What a nanobody needs to hold a DUF4440 domain

Target, a DUF4440 domain-containing protein from Aurantiacibacter: MFWSKKTPKNTVKRFIDALNKRDFARVEELLADDFRLIDNTGRSLQGRDQCLELLVRLAELIPDYELTATSIVQRGEDILISGSSQTTDRLMGSASQWRARASKEKMLEWQSYARGSGASLIAQVAKSLQ
Starting nanobody: QVQLVESGGGSVQAGGSLRLSCAASGVTFRIKSMGWFRQAPGKQREFVAAISSKGGPTYYADSVKGRFTITRDNAKNTMYLQMDSLKPEDTAVYYCNAFVLLPGDEFDLYWGQGTQVTVSS

Here is the predicted structure of the unmutated complex.
């Protein structure tokens, strides 16, 4: 399954799987040096180390979070993901869609979308990093 | 609104044990997960342990794995951290936190005021 062909869509699948498994060594290997996270409000964070720290902290704050992708479609350079959270169905602002950019080897960009939420995920997690 | 109150901190010799408690009050049915973080002077607040809302998986920082045990009593809205085989490196202010789902698909993080743990060699 996760050792299938190296394609941008499969890079995204490997990233989701690594996050769900809390395998942050694998997450780090999958992030490009200039990887960018964009949250539900459009706030962004760029850089592998900063983004990794935020992703680790998010997993620490929400230990039973899992993302289930029900559809992954490539549209040009964008990869569109539809799915759900299996743990706290409303935590990511009821996010049911994500957008990614990826190479055959690395995640380049990950954007979360939320319905009806105004809370910035990056801002909320940043409060915990002091 | 959720209020968190830590207790059980104190001073202990290396090799000793302490049990921390974090009692939650307010709109506690919205709490999705609870956890412990700690902060030594001059350092960032670091993760210690967490437990899910369904009494499911527990998670531990590598530095405390095998020595600390997190549990949760949902009937009392209280979380516990049993700390065994304490080391001087465990000296810190320990903070509990709760992750809460709010109306309108918003969330918030609540923190206690912290309790000091001091481990002497």
């Amino acid at each position: 399954m996760f050792w299938s062909k190296k394609t941008p869509k499969n890079t995204v699948k490997r990233f989701i799987d690594a996050l769900n498994k809390r395998d942050f060594a694998r997450v780090e290997e999958l992030l490009a040096d200039d990887f960018r996270l964009i949250d539900n409000t459009g706030r962004s964070l760029q850089g592998r180390d900063q983004c990794l720290e935020l992703l680790v902290r998010l997993a620490e704050l929400i230990p039973d979070y899992e993302l289930t992708a029900t559809s992954i479609v490539q549209r040009g350079e964008d990869i569109l993901i539809s799915g759900s959270s299996q743990t706290t169905d409303r935590l990511m602002g009821s996010a049911s869609q994500w957008r990614a950019r990826a190479s055959k080897e690395k995640m380049l960009e990950w954007q979360s979308y939320a319905r009806g939420s105004g809370a910035s995920l990056i801002a909320q997690v940043a409060k915990s990093l002091q | 609104q959720v209020q968190l109150v830590e207790s059980g901190g104190g001073s202990v010799q290396a090799g000793g044990s302490l049990r921390l408690s974090c009692a939650a009050s307010g709109v506690t049915f919205r709490i999705k997960s609870m956890g412990w973080f700690r902060q030594a002077p001059g350092k960032q607040r670091e993760f210690v342990a967490a437990i899910s809302s369904k009494g499911g998986p527990t998670y531990y920082a590598d530095s405390v794995k095998g020595r600390f045990t997190i549990t949760r009593d949902n009937a009392k809205n209280t979380m516990y951290l049993q700390m065994d085989s304490l080391k001087p490196e465990d000296t810190a202010v320990y903070y509990c936190n709760a992750f809460v789902l709010l109306p309108g698909d918003e969330f918030d993080l609540y923190w206690g005021q912290g309790t000091q743990v001091t481990v002497s060699s």

Where on the target does this nanobody sit? It covers a helix and the turn after it (E53 to D64), a loop around D89, a second loop from A114 to A119, and a late helix that includes L121 and Q124. Greasy residues such as L61, I62, P63 and L121 lie among charged and polar ones. In the starting design, CDR1 and CDR2 residues S33, A50 and Y59 meet the turn at L61 and P63. F99, F107 and L109 of CDR3 cover L61, I62, L121 and Q124, and the framework residues F37, R45 and F47 hold the helix near R57 and E60.

Everything here, structures and outcomes alike, is computed by structure prediction; nothing has been measured. Residues are numbered by simple position in each chain, not by an antibody scheme. Each mutant is compared with the working design, the best one so far.

1. What happens if the binder's K32, in CDR1, becomes glutamine? The edit is K32Q. It removes a positive charge from a side chain that has no lasting contact with the target.
Result: the mutant scores below the working design, which stays as it is. The model finds no reliable placement for Q32, so the contacts cannot explain the loss.

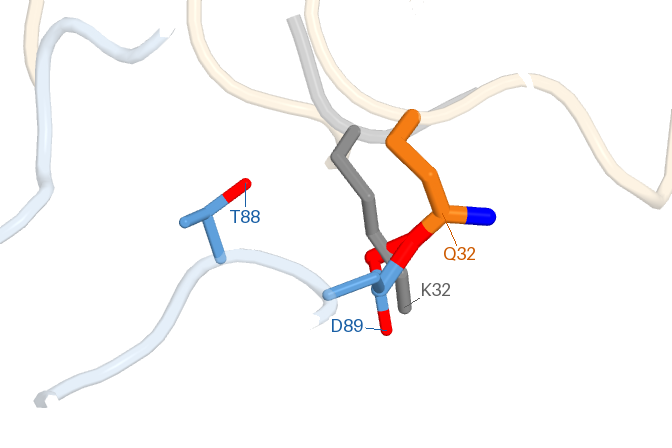
Edit K32Q near target residues T88 and D89, with the old side chain gray, the new one orange and the target's residues blue. Here and below, any dashes link polar atoms that lie close in one sampled model; some don't hold up in repeat predictions, and the text doesn't count them.

2. Can CDR2 and CDR3 change together? The edits are K54R and D108Y. K54 touches nothing steadily, and D108 only grazes the target's Q124.
Result: a predicted gain, and both edits carry forward. Y108 now lies against A119, while R54 grazes L91. Elsewhere, Q44 bonds to the backbone of L129, and G104 pairs backbone to backbone with R115. An aromatic ring probably offers A119 more surface than a small acid does, though the pair leaves the credit unassigned.

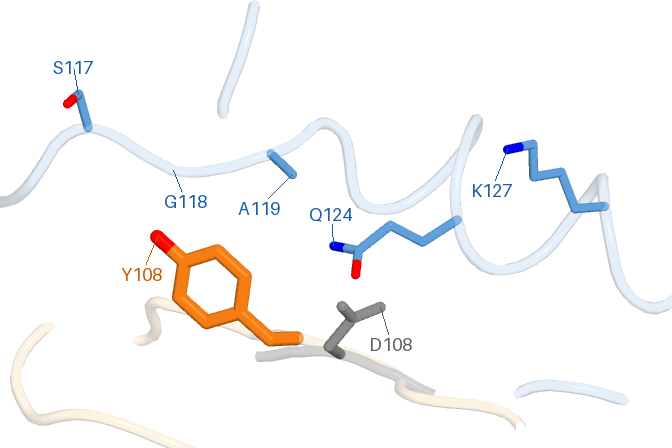
Edit D108Y near target residues S117, G118, A119, Q124 and K127.

3. What do an acid in CDR2 and a ring in CDR3 do? The edits are S53E and E106Y. S53 lightly touches D89, and E106 rests on S117.
Result: the modelled interaction gets weaker, and the edits are dropped. Y106 does spread over G116, S117 and G118, but the binder shifts, and the hydrogen bonds of G104 to R115, D105 to S96 and F107 to Q124 disappear. E53 also brings a negative charge close to D64, another acid, which may contribute.

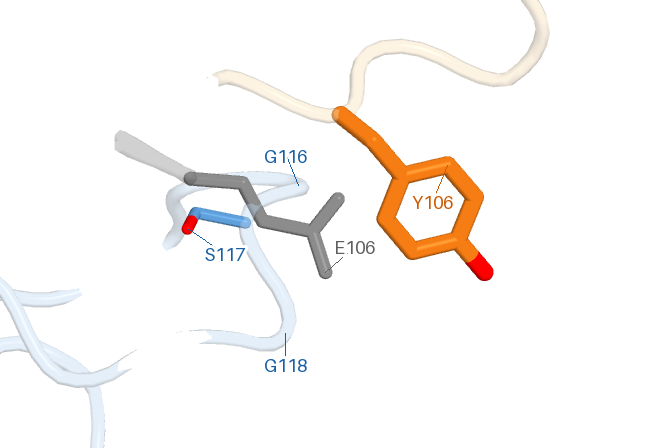
Edit E106Y near target residues G116, S117 and G118, with the old binder laid onto the new pose.

4. How do two neighbours in CDR3 respond to F107Y and Y108R? F107 packs against L121 and makes a hydrogen bond from its own backbone to Q124. Y108 covers A119.
Result: this mutant scores far below the working design, which is kept. Y107 keeps the backbone bond but swaps L121 for L91, and R108 merely grazes Q124. The binder shifts as well. Arginine's charge is probably a poor match for small, greasy A119, but the two edits cannot be separated here.

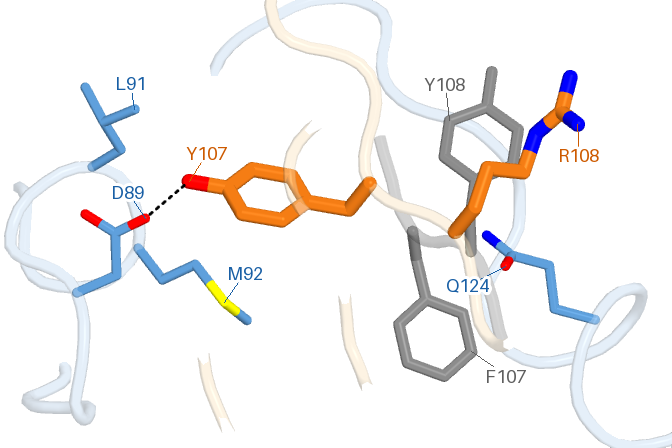
Edits F107Y and Y108R near target residues D89, L91, M92 and Q124, with the old binder laid onto the new pose.

5. Can CDR3 accept F99T with D105Y? F99 packs on I62, while the side chain of D105 hydrogen-bonds to the serines S85, S94 and S96.
Result: a large predicted loss, so the working design stands. Neither new residue gets a dependable placement. Threonine is smaller and more polar than phenylalanine, a likely handicap beside I62, but D105Y may matter just as much.

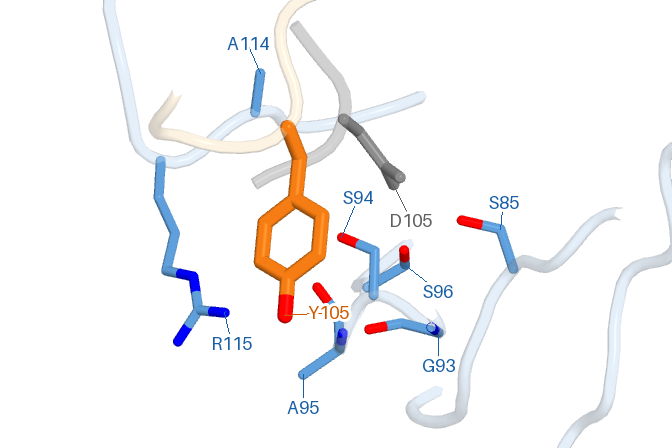
Edit D105Y near target residues S85, G93, S94, A95, S96, A114 and R115, with the variant laid onto the earlier design's pose.

6. What if F29D in CDR1 is joined by F107Y in CDR3? F29 has no steady contact with the target; F107 has L121 and the backbone bond to Q124.
Result: the modelled interaction becomes much weaker, and neither edit is kept. No trustworthy pose emerges, so the contacts do not say which edit is responsible.

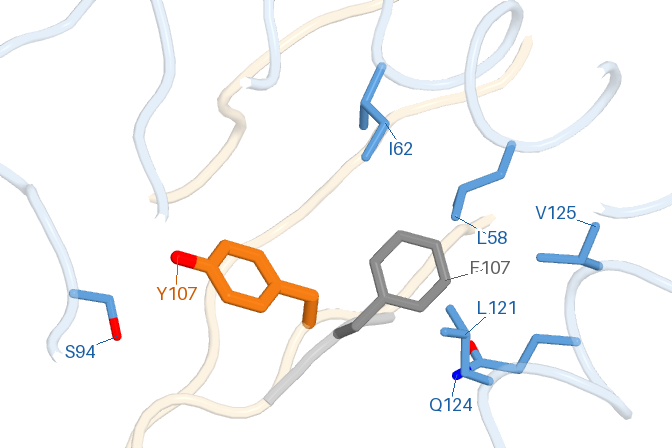
Edit F107Y near target residues L58, I62, S94, L121, Q124 and V125, with the variant laid onto the earlier design's pose.

7. And F107Y by itself? This edit adds a single hydroxyl to the ring that sits on L121.
Result: the mutant scores far below the working design, which is unchanged. With no companion edit, the loss belongs to F107Y. The new pose is not reliable, but a polar hydroxyl is probably unwelcome in such greasy surroundings.

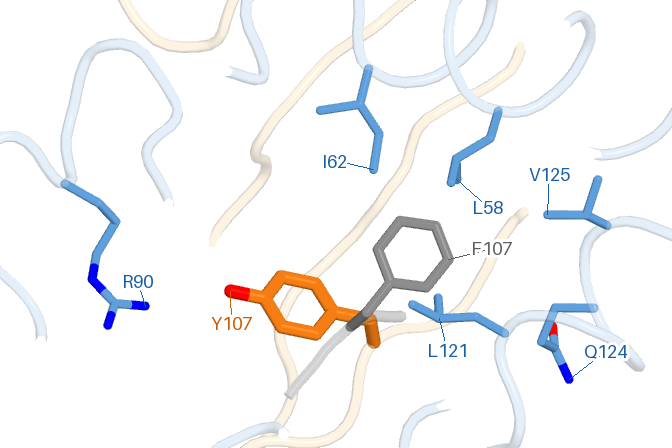
Edit F107Y near target residues L58, I62, R90, L121, Q124 and V125.

8. What follows from R54Y in CDR2 and L101A in CDR3? R54 only grazes L91, and L101 has no steady contact.
Result: no real change, and the working design stays. Y54 finds no lasting partner, while A101 and F107 both come to rest on M92. The edits disturb little that was holding the target, which probably explains the level outcome.

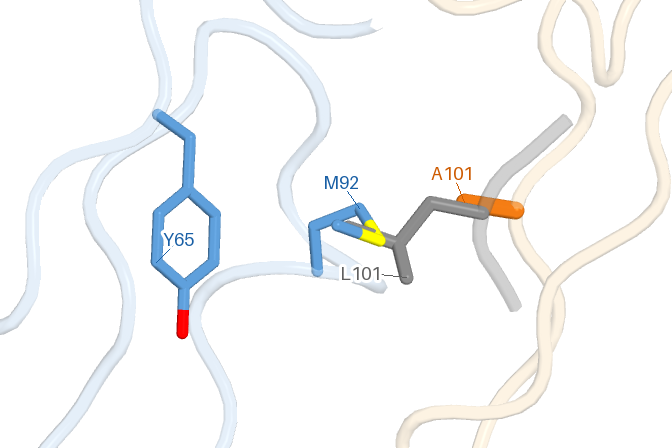
Edit L101A near target residues Y65 and M92.

9. Is N97, at the base of CDR3, replaceable by valine? The edit is N97V, and N97 makes only slight contact with L61.
Result: a large predicted loss; the edit is not kept. V97 actually packs more fully on L61, but W111 gives up its own contact there. That exchange hardly accounts for so big a drop, and the contacts offer no fuller explanation.

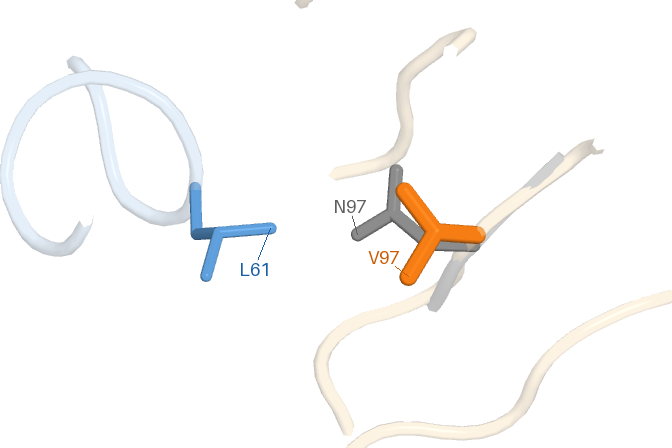
Edit N97V near target residue L61.

10. Does position 108 need a ring, or just something greasy? The edit Y108L tests this where Y108 covers A119.
Result: far below the working design, which remains in place. L108 has no dependable pose. Leucine is greasy but not aromatic, so the ring itself probably matters here.

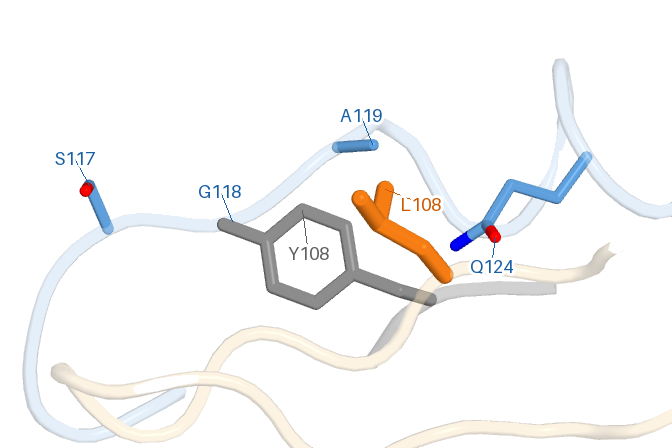
Edit Y108L near target residues S117, G118, A119 and Q124.

11. What if two CDR3 phenylalanines change at once, through F99W and F107K? F99 sits on I62, and F107 on L121 with its backbone bond to Q124.
Result: the modelled interaction is much weaker, and both edits are dropped. Neither residue is placed with confidence. Lysine puts a charge where the target offers leucine, a probable mismatch, though F99W could share the blame.

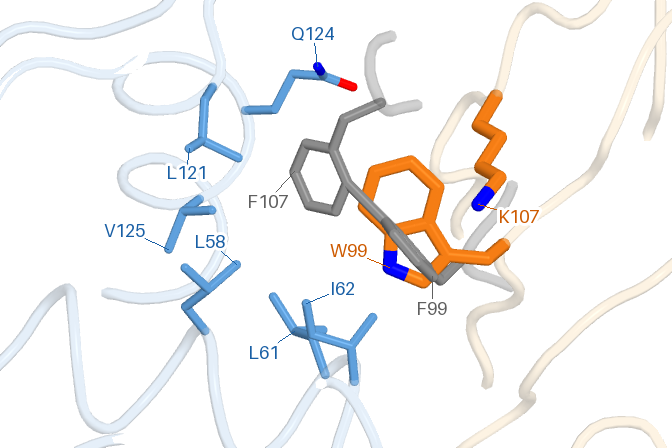
Edits F107K and F99W near target residues L58, L61, I62, L121, Q124 and V125, with the variant laid onto the earlier design's pose.

12. Does K32Q behave the same way now that R54 and Y108 are in place? In this setting K32 lightly touches T87, D89 and M92.
Result: a predicted gain, and K32Q joins the working design. Q32 packs on I62, R90 and M92, and R54 now reaches D89, although L109 loses V125. Removing a positive charge near R90 may help. Since the same edit loses in the starting design, its value appears to depend on its surroundings.

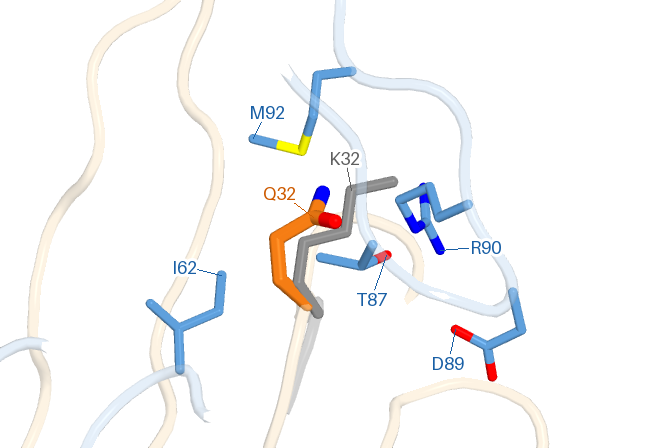
Edit K32Q near target residues I62, T87, D89, R90 and M92.

13. Does the new Q32 change the answer for F107Y? F107 still packs on L121 and bonds through its backbone to Q124.
Result: another large predicted loss, and F107 stays. Y107 keeps L121 but loses the bond to Q124, while Q32 loses R90 and R54 loses D89. The added hydroxyl again seems a poor fit for greasy surroundings.

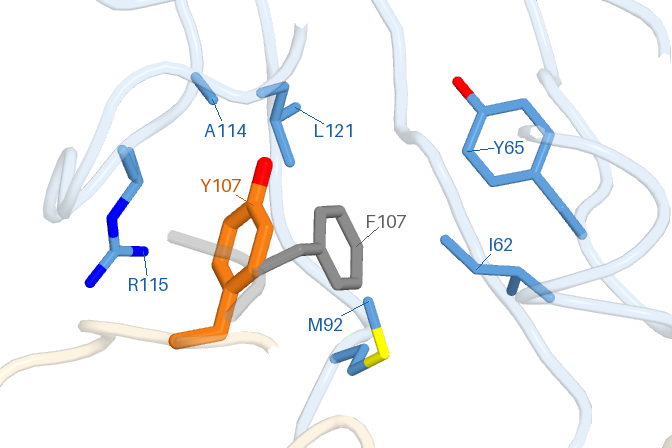
Edit F107Y near target residues I62, Y65, M92, A114, R115 and L121.

14. Could a change in CDR1 accommodate that tyrosine? The edits are R30S and F107Y. R30 has no steady contact, and F107 has the same partners as before.
Result: the pair scores far below the working design, which is kept. The binder shifts, Y107 holds nothing steadily, and the contacts of R54 with D89 and G104 with R115 vanish. F107Y alone already costs as heavily, so R30S offers no visible rescue.

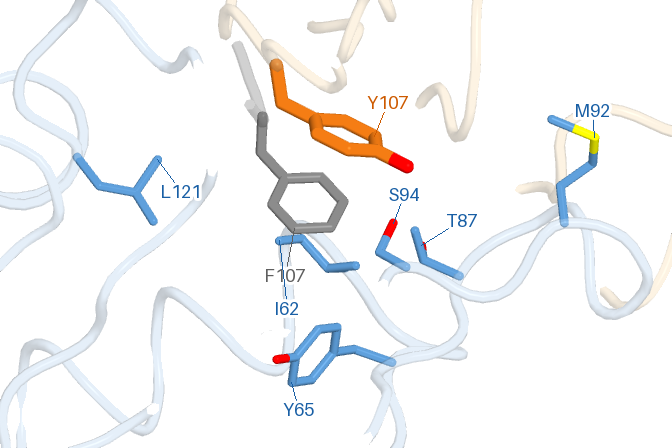
Edit F107Y near target residues I62, Y65, T87, M92, S94 and L121.

15. Would larger side chains suit CDR2? The edits are S52R and Y59W. S52 hydrogen-bonds to D89, and Y59 packs on P63.
Result: a large predicted loss, with no change to the working design. Neither residue is placed reliably. Arginine's charge might seem suited to D89, yet the added bulk of the two edits is probably too much here; which one does the harm is unknown.

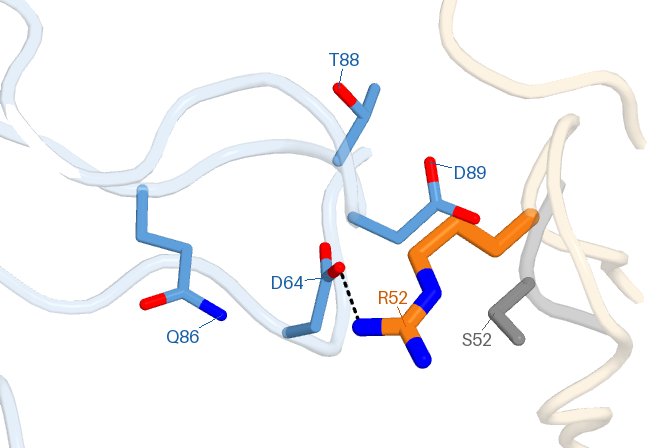
Edit S52R near target residues D64, Q86, T88 and D89.

16. What if one contact grows while another shrinks? The edits are A50L and L109G. A50 packs on P63; L109 packs on L61 and bonds through its backbone to Q124.
Result: the modelled interaction is far weaker, and both edits are dropped. No firm pose appears. Glycine has no side chain to cover L61, a likely cost, but A50L may be equally to blame.

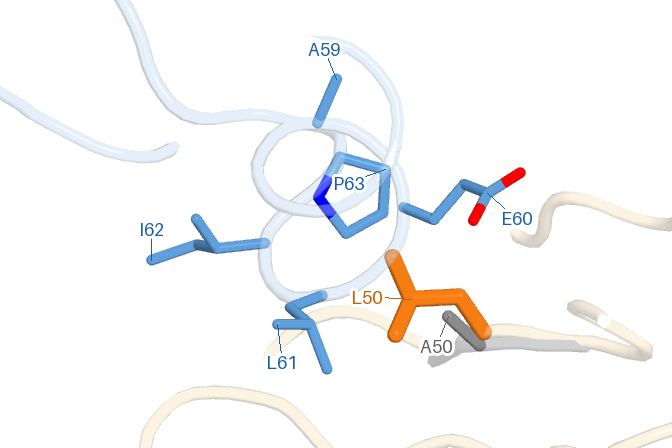
Edit A50L near target residues A59, E60, L61, I62 and P63, with the variant laid onto the earlier design's pose.

17. Can D105 become proline? The edit is D105P, and in the current model D105 only brushes A114.
Result: far below the working design, which stands. P105 has no dependable pose, and so light a contact does not explain the size of the loss. Like D105Y earlier, this edit removes the acid's negative charge, which may matter.

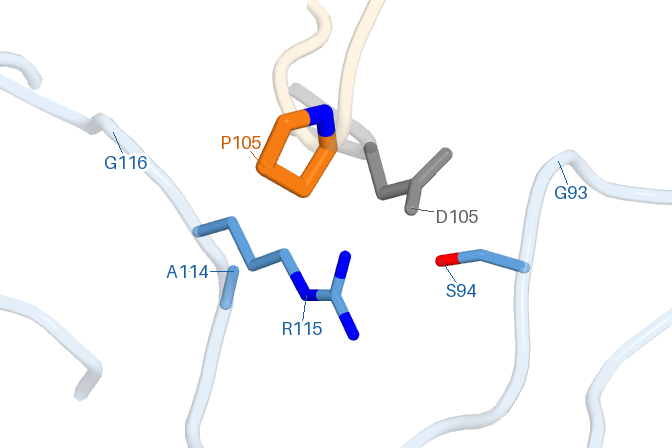
Edit D105P near target residues G93, S94, A114, R115 and G116, with the variant laid onto the earlier design's pose.

The best design overall is therefore the one from mutant 12, carrying K32Q, K54R and D108Y. It is predicted to be far better than the start, with moderate confidence in its interface.
Final nanobody: QVQLVESGGGSVQAGGSLRLSCAASGVTFRIQSMGWFRQAPGKQREFVAAISSRGGPTYYADSVKGRFTITRDNAKNTMYLQMDSLKPEDTAVYYCNAFVLLPGDEFYLYWGQGTQVTVSS

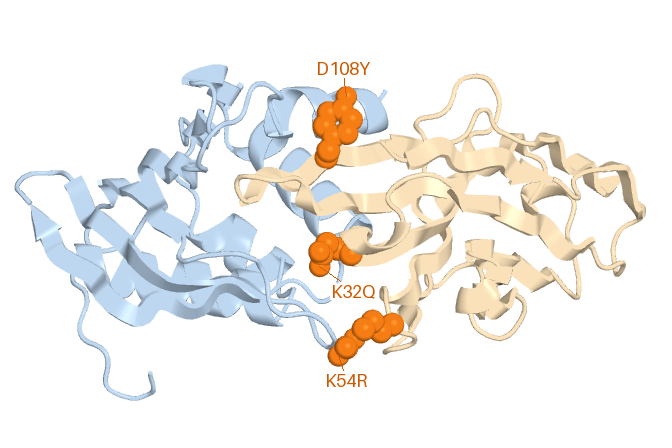
The whole final complex, with the target pale blue, the binder pale orange and the side chains that differ from the start shown as orange spheres.

What does this target want from a binder? The predictions favor an aromatic, uncharged CDR3 centre. Position 107 wants phenylalanine: tyrosine alone fails twice, and lysine fails in a pair. Position 108 favors tyrosine over leucine on A119; arginine fares badly there too, but only alongside F107Y. Phenylalanine at 99 suits L58, L61 and I62, though its replacements were tried only in pairs. N97 and D105 are best left alone, even though their contacts explain little.

In CDR2, the safer course is to keep small A50 and Y59 on P63, and S52 and S53 bonded to D89, though every edit at these positions came with another. Position 54 looks tolerant, since R54Y with L101A changes nothing. In CDR1, S33 bonds to the backbone of L61, and glutamine suits position 32 only once R54 and Y108 are present. The framework helps as well, with F37, R45 and F47 along the helix and Q44 near its E53 and the chain's end.

What should be avoided? Chiefly, polar or charged replacements for F107 beside L121, and the loss of the ring at 108. Extra bulk in CDR2 and a new acid near D64 are also doubtful, though neither was tested alone.